Side-chain edits in a minibinder against a bacterial GIY-YIG domain-containing protein

The target is a bacterial GIY-YIG domain-containing protein: MNLDALVDFTNSAVEEIAKHTIGFTLTPDRLRAEEYGIAALNWSSIPYGEAGIENVPDDRRGIYAFVVCRENGVLPPHHYVMYIGIAGRRSERALRDRYRDYLNEKKVVKRPRIARMIGTWHSVLCFYFAAVDNEVTSEQLENLEKALNNALMPPCSEGDLEAELKQKRRAFR

The starting binder has 74 residues: MTLEEFKALLSPEALAIWEAVEANHNPEDYTVEELNDLAATATKEKGYAKYSNRVADHILDEFWDALDEYEKSQ

A model of the two together, with the target as the first chain:
Amino acid sequence: MNLDALVDFTNSAVEEIAKHTIGFTLTPDRLRAEEYGIAALNWSSIPYGEAGIENVPDDRRGIYAFVVCRENGVLPPHHYVMYIGIAGRRSERALRDRYRDYLNEKKVVKRPRIARMIGTWHSVLCFYFAAVDNEVTSEQLENLEKALNNALMPPCSEGDLEAELKQKRRAFR
Amino acid sequence: MTLEEFKALLSPEALAIWEAVEANHNPEDYTVEELNDLAATATKEKGYAKYSNRVADHILDEFWDALDEYEKSQ
């Protein structure tokens, strides 16, 4: 038996599985949340990439999500929300300006979770976006981002997940 | 806009990171792309050590926003 060859095969397989494995914490109470501080959002999407950027508003701020999904008439609808963020929190930069940042690999590589998301799943990644009305304040936009992140806990978004899990653990004791 | 006006766009947390960049680098010697890289590197080295990952990612967003506005004003 060639143990070195078997070890190399096994390690290569484990690395490929790990590359494509990411965890979701799908908590029913969080997923059933209804308090977002805003009544409704009108979501649109484009596939990740340069194509379709003209459909992303260049004069509106709002909220966005990166979603792994494939819709092809055969697969049932399915969507894995990977990251949620906002544009226009402290600046005049609109949703298109923010999306353009995610198309710039030099910016993206400085954010390891984003780099993994794009580098691993770009061919099945969609950019979802929803512009907000002008009267929505920056505080309301930040609260919306927080509410959606708390509900969905996207694996590529930063958050104090460990503290939240510790708090839930205490509630069951 | 001036560099002083640029710094006024930053939250106190992002400004602290930017001041660490200025301690070792004259911003006028660099392109905006290079300044984004310096700011992102400083955020990884100091921001993640000092702030939660969520706050550090927001600091990175602030630098993306502020440096783009600075560049457009030049």

The site is rich in positive charge. Target R89, R90, R93 and R111 lie in loops, and R98, K106, K107, K110 and R113 in helices, with acidic D97, D101, E145 and E158 among them. The binder meets this surface mainly through helices 3 and 4. All structures and binding outcomes here are computational estimates, and none has been measured. Each variant is made from and compared with the template, the best design so far.

The first edit is E62→D in helix 4, where the glutamate forms salt bridges with target R89 and R90. Predicted affinity increases, and this variant becomes the template. The shorter aspartate keeps only the bridge to R89. It may hold its charge in place with less flexibility, but the contacts alone do not explain the gain.

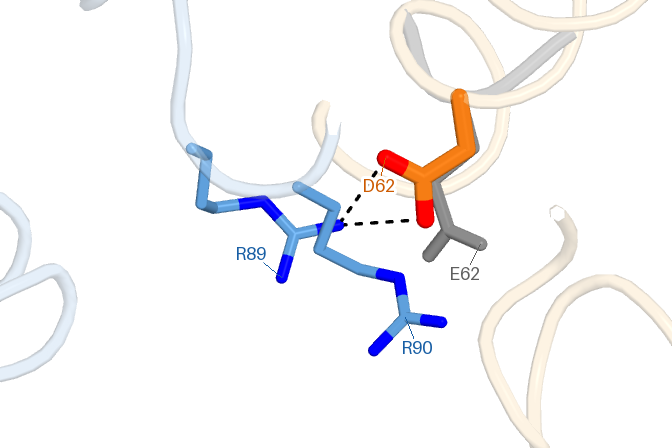
E62→D beside target R89 and R90, with the old side chain gray, the new one orange and target residues blue. Dashes in these pictures mark polar contacts in a single prediction; some don't hold up in repeat predictions, and the text doesn't count them.

Next come S11→W, E33→Q and W64→Y. Binder S11 touches target R90, E33 pairs with K106, and W64 lies against R98, D101, Y102, K107 and R111. Predicted binding is greatly reduced. The binder cannot be placed reliably, and no single edit can be blamed.

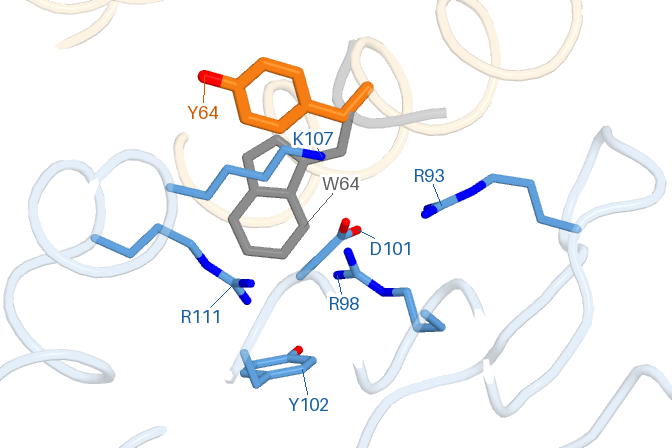
W64→Y among target R98, D101, Y102, K107 and R111.

A40→G removes a helix 3 methyl group that rests against target K110. The variant is predicted to bind far worse, and its placement is uncertain. Glycine may cost both contact and helix stability, at least in this template.

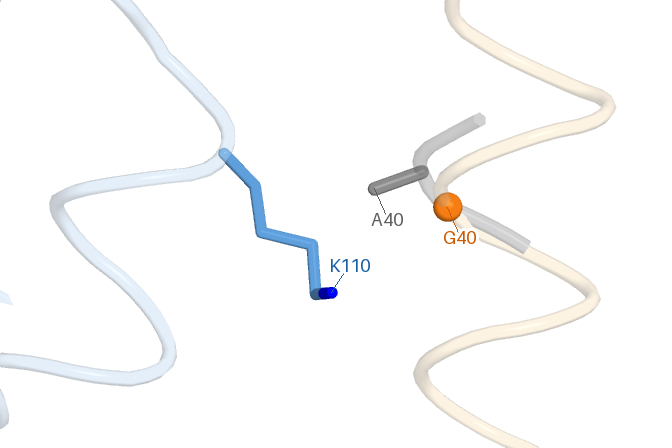
A40→G beside target K110.

D37→Y replaces the helix 3 aspartate that forms a salt bridge with target K110. Predicted affinity decreases sharply. No dependable complex emerges, plausibly because a bulky neutral ring cannot balance the lysine's charge.

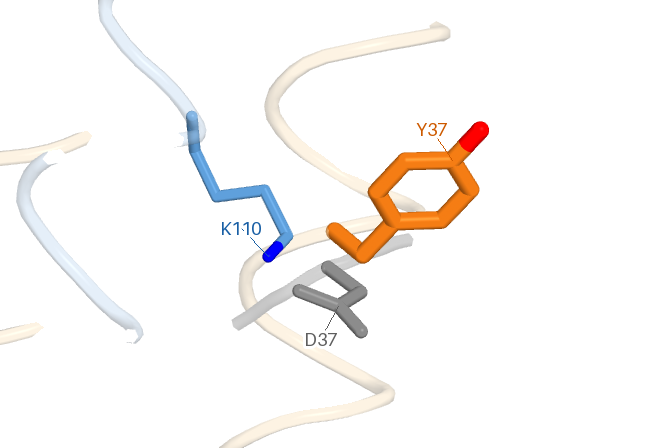
D37→Y near target K110, overlaid on the template's pose.

Another variant combines A40→G, N53→Q and W64→Y. Binder A40 touches target K110, N53 grazes E158 and G159, and W64 covers the patch around D101 and K107. Predicted binding is greatly improved, and all three edits enter the template. Q53 hydrogen-bonds to target R113 and the C156 backbone, and Y64 to the K107 backbone. G40 hardly reaches K110, but binder K44 now meets that lysine and the V109 backbone, while binder Y48 contacts P112. Glutamine's extra reach and tyrosine's hydroxyl may both help, though neither is isolated. A40→G was harmful alone, so an edit's effect can depend on its company.

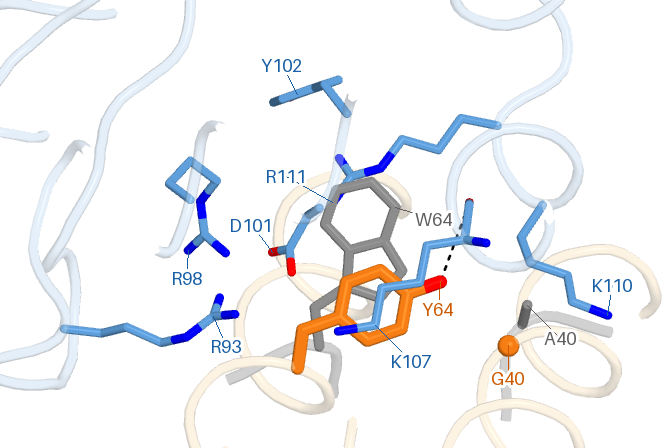
W64→Y and A40→G with target D101, K107, K110 and R111.

D61→G, Y64→L and D68→E all fall in helix 4. Binder D61 pairs with target R98 and R111, Y64 contacts D101 and K107, and D68 pairs with R93. This variant is far inferior by the score and has no trustworthy pose. Losing the charge of D61 is one plausible cause among several.

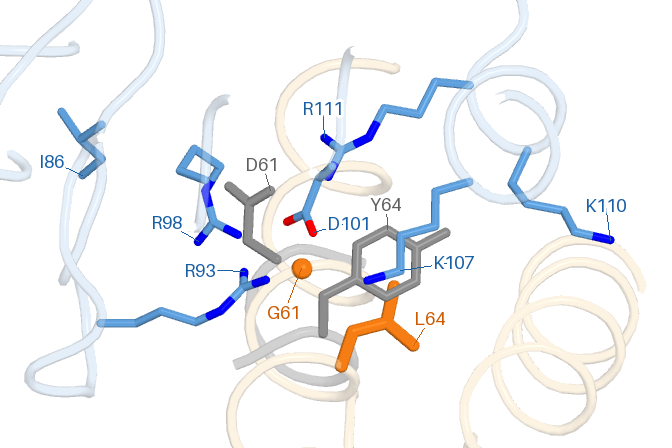
Y64→L and D61→G on the template's pose, near target R98, D101, K107 and R111.

Q53→L removes the amide that bonds to target R113 and the C156 backbone. Predicted affinity is much lower. Leucine still touches R113, but its side chain cannot hydrogen-bond, and binder K44 and Y64 also lose their bonds to the target backbone. The cost may reflect this wider loosening as well as the local loss.

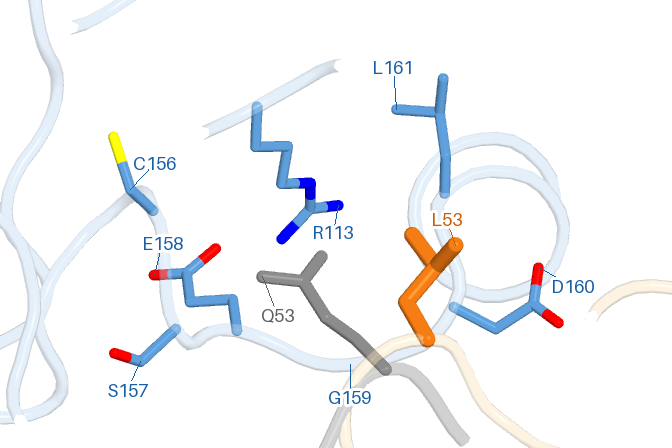
Q53→L beside target R113, C156, S157 and E158.

R54→Y changes a helix 4 arginine that only brushes target E145 and E158. Predicted binding is strongly reduced. The tyrosine finds no lasting partner, the binder shifts, and links from binder E33 to K106, Q53 to C156 and D57 to Y83 disappear. Arginine may help orient the helix through longer-range attraction to the target's acids.

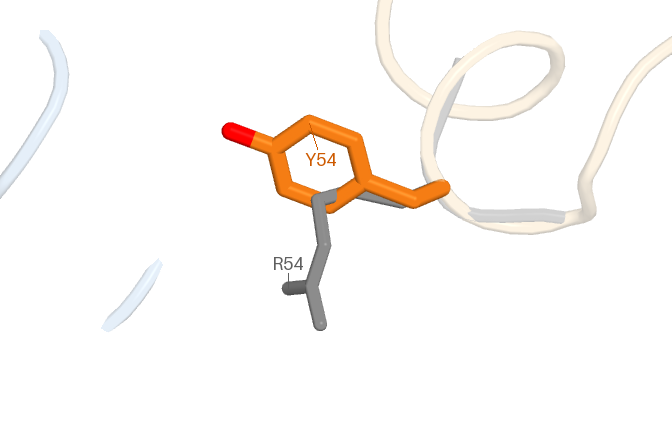
R54→Y with the template overlaid on the variant's pose and no target residue near enough to draw.

L10→F, E33→R and H58→N are tried together. The backbone of binder L10 bonds to target R90, E33 pairs with K106, and H58 leans on R89 while hydrogen-bonding to E145. The result is predicted to bind much worse. In a shifted pose, F10 and R33 lack stable contacts and N58 bonds to target R93. The loss may stem from disturbing several separate anchors at once.

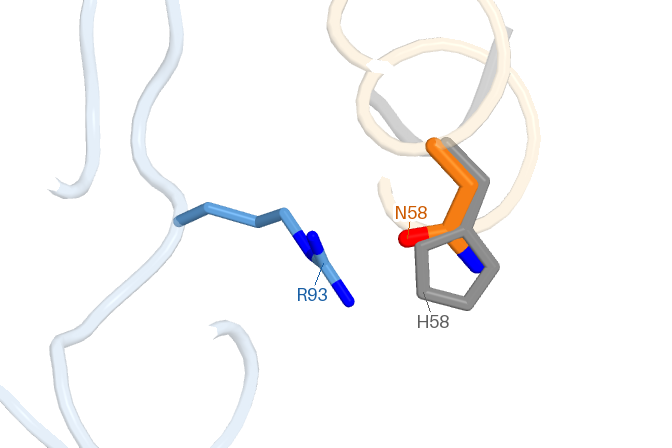
H58→N near target R93, with the template overlaid on the variant's pose.

D65→G removes a helix 4 side chain that hydrogen-bonds to target S91 and bridges R93 and R98. There is a large decrease in predicted affinity. Glycine scarcely meets S91 and R93, and binder K44 and Y48 lose their hold on V109 and P112. The carboxylate probably anchors the helix between the arginines, and glycine may also loosen the helix itself.

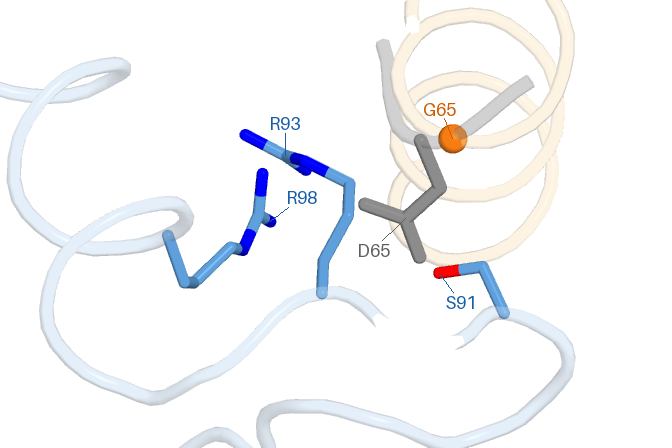
D65→G with target S91, R93 and R98.

The next set is R54→L, D62→P and D65→K. Binder R54 lies near target E145 and E158, D62 pairs with R89, and D65 with R93 and R98. By the score it is far inferior, and its position on the target is unresolved. Proline could distort helix 4 and lysine could repel the arginines, but their effects cannot be separated.

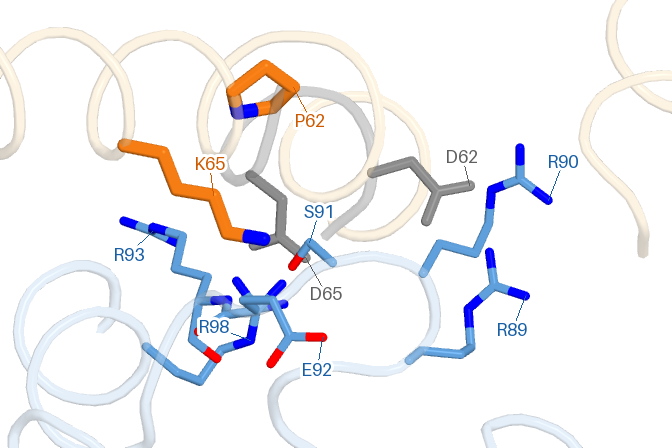
D65→K and D62→P on the template's pose, near target R89, R90, R93 and R98.

R54→H, H58→K and D62→Y alter the stretch facing target E158, E145 and R89, including the salt bridge from D62 to R89. Predicted affinity is far lower. H54 skims E158, Y62 contacts R89 and hydrogen-bonds to R90, and K58 puts positive charge beside R89. Trading an acid for a base around that arginine probably outweighs the new contacts.

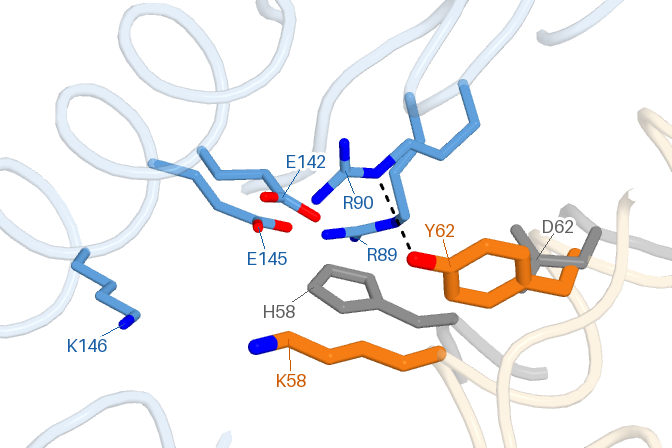
D62→Y and H58→K with target R89, R90 and E145.

L9→E, H58→D and D62→E follow. Binder L9, in helix 1, bonds through its backbone to target R90, H58 bonds to E145, and D62 pairs with R89. Predicted binding is severely reduced, leaving no reliable structure to inspect. D58 might repel E145, and the edit at 62 reverses an earlier gain. Extra acid does not automatically suit a basic site.

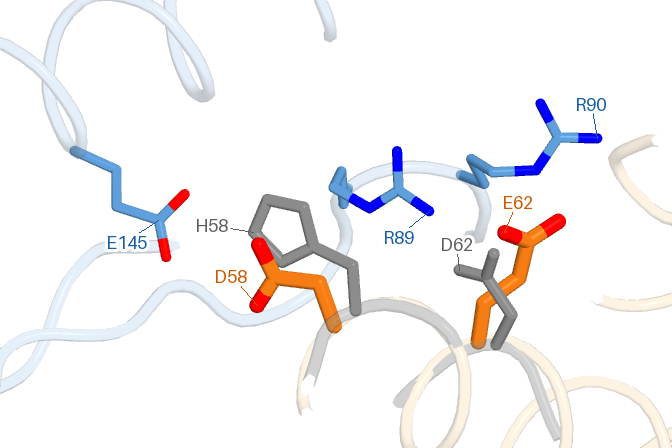
H58→D and D62→E on the template's pose, near target R89, R90 and E145.

H58→Y alone enlarges the ring that contacts target R89 and E145. It is predicted to bind far worse. Tyrosine keeps those partners, including a hydrogen bond to E145, and adds I86, while binder Y64 loses its bond to the K107 backbone. The local contacts do not explain so large a drop, though the bigger ring may strain the fit.

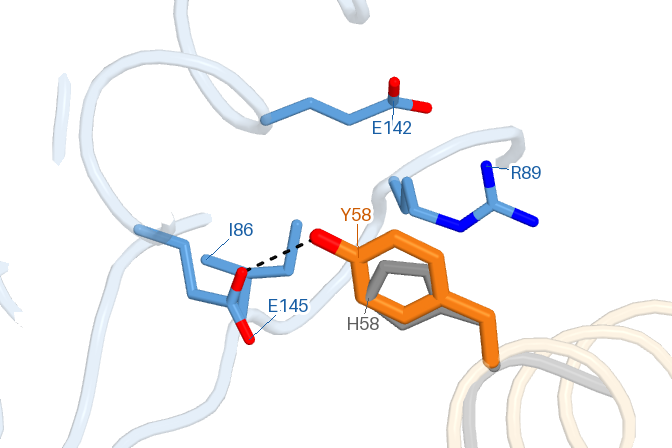
H58→Y among target I86, R89, E142 and E145.

E33→A removes the helix 3 salt bridge to target K106. Predicted binding is essentially unchanged, and the template stays. Alanine makes no persistent contact, while binder R54 gains a salt bridge to D160 and, along with Q53, a hydrogen bond to E158. The original bridge seems either dispensable or compensated.

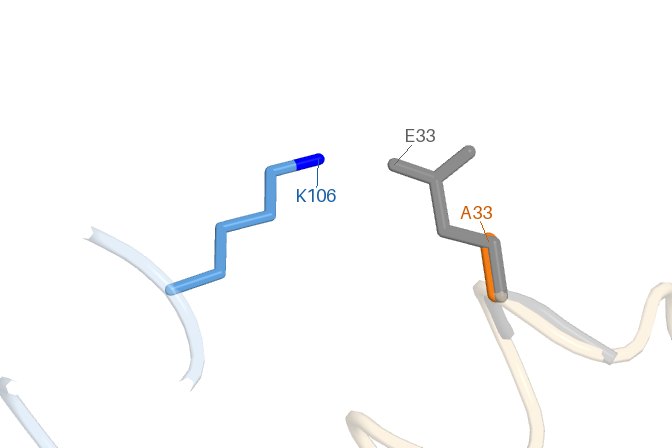
E33→A beside target K106.

Q53→Y, D57→N and Y64→D replace residues that hydrogen-bond to target R113 and C156, to Y83, and to K107, respectively. Predicted affinity is about the same, and the edits are not kept. Y53 rests against R113, N57 makes only glancing contacts, and D64 forms salt bridges with K107 and R111 despite nearby D101. The new charge pairs may offset the lost hydrogen bonds.

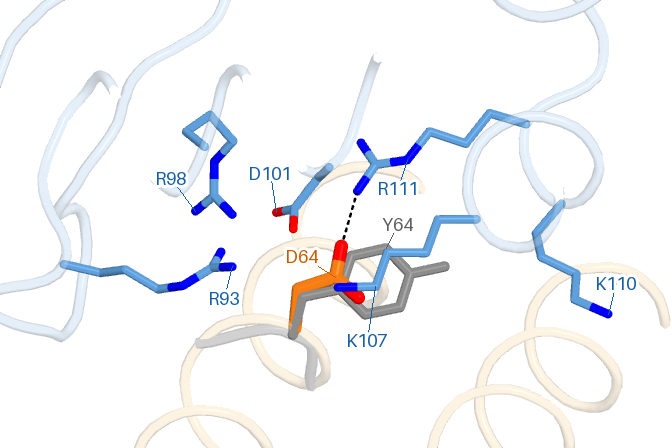
Y64→D among target D101, K107 and R111.

L3→I, K44→S and Q53→Y form another combination. Binder L3 has no regular target partner, K44 contacts target V109 and K110, and Q53 bonds to R113 and C156. The variant is roughly level by the score, so the template stands. I3 stays out of the interface, S44 bonds to the K110 backbone, and Y53 again lies against R113. A broad ring against arginine may replace glutamine's bonds better than leucine does, although tyrosine is not tested alone.

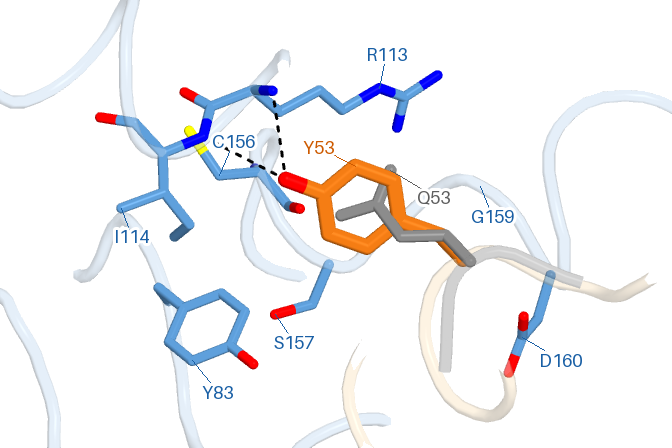
Q53→Y with target Y83, R113 and C156.

D68→Q neutralizes a helix 4 acid that pairs with target R93 but also sits near acidic D97. Predicted affinity decreases steeply, and the binding geometry is uncertain. Attraction to R93 probably matters more than relief from D97.

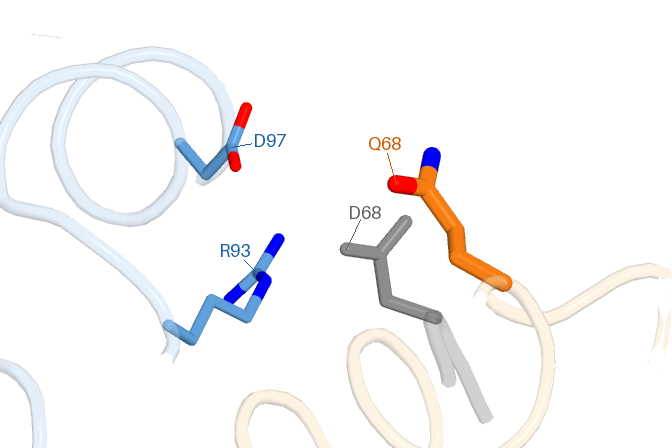
D68→Q on the template's pose, near target R93 and D97.

The best design overall carries A40→G, N53→Q, E62→D and W64→Y, and is predicted to bind far better than the start, with a confidently modelled interface: MTLEEFKALLSPEALAIWEAVEANHNPEDYTVEELNDLAGTATKEKGYAKYSQRVADHILDDFYDALDEYEKSQ

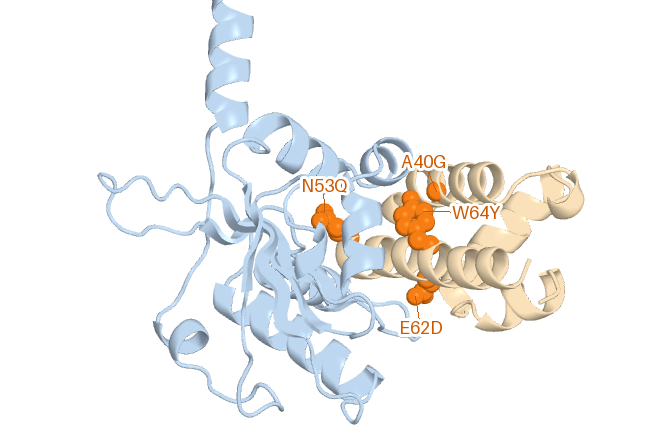
The final complex, with the target pale blue, the binder pale orange and side chains that differ from the start as orange spheres.

The predictions favor a binder that sets acids precisely against this target's basic residues. On helix 4, that means D61 facing target R98 and R111, D62 facing R89, D65 facing R93 and R98, and D68 facing R93, with D37 on helix 3 facing K110. Single edits support aspartate at 37, 62, 65 and 68, while the case for D61 rests on its contacts and a combined variant.

They also favor histidine at binder position 58, arginine at 54 despite its sparse contacts, and hydrogen-bonding Q53 and Y64 together with G40. Binder position 33 tolerates alanine, and S44, Y53, N57 and D64 are tolerated in the combinations tried. The predictions argue against removing the anchoring acids, against leucine at 53 or tyrosine at 54 or 58, and against G40 without its accompanying edits. Less directly, they disfavor proline in helix 4 and new positive charge beside the target's arginines.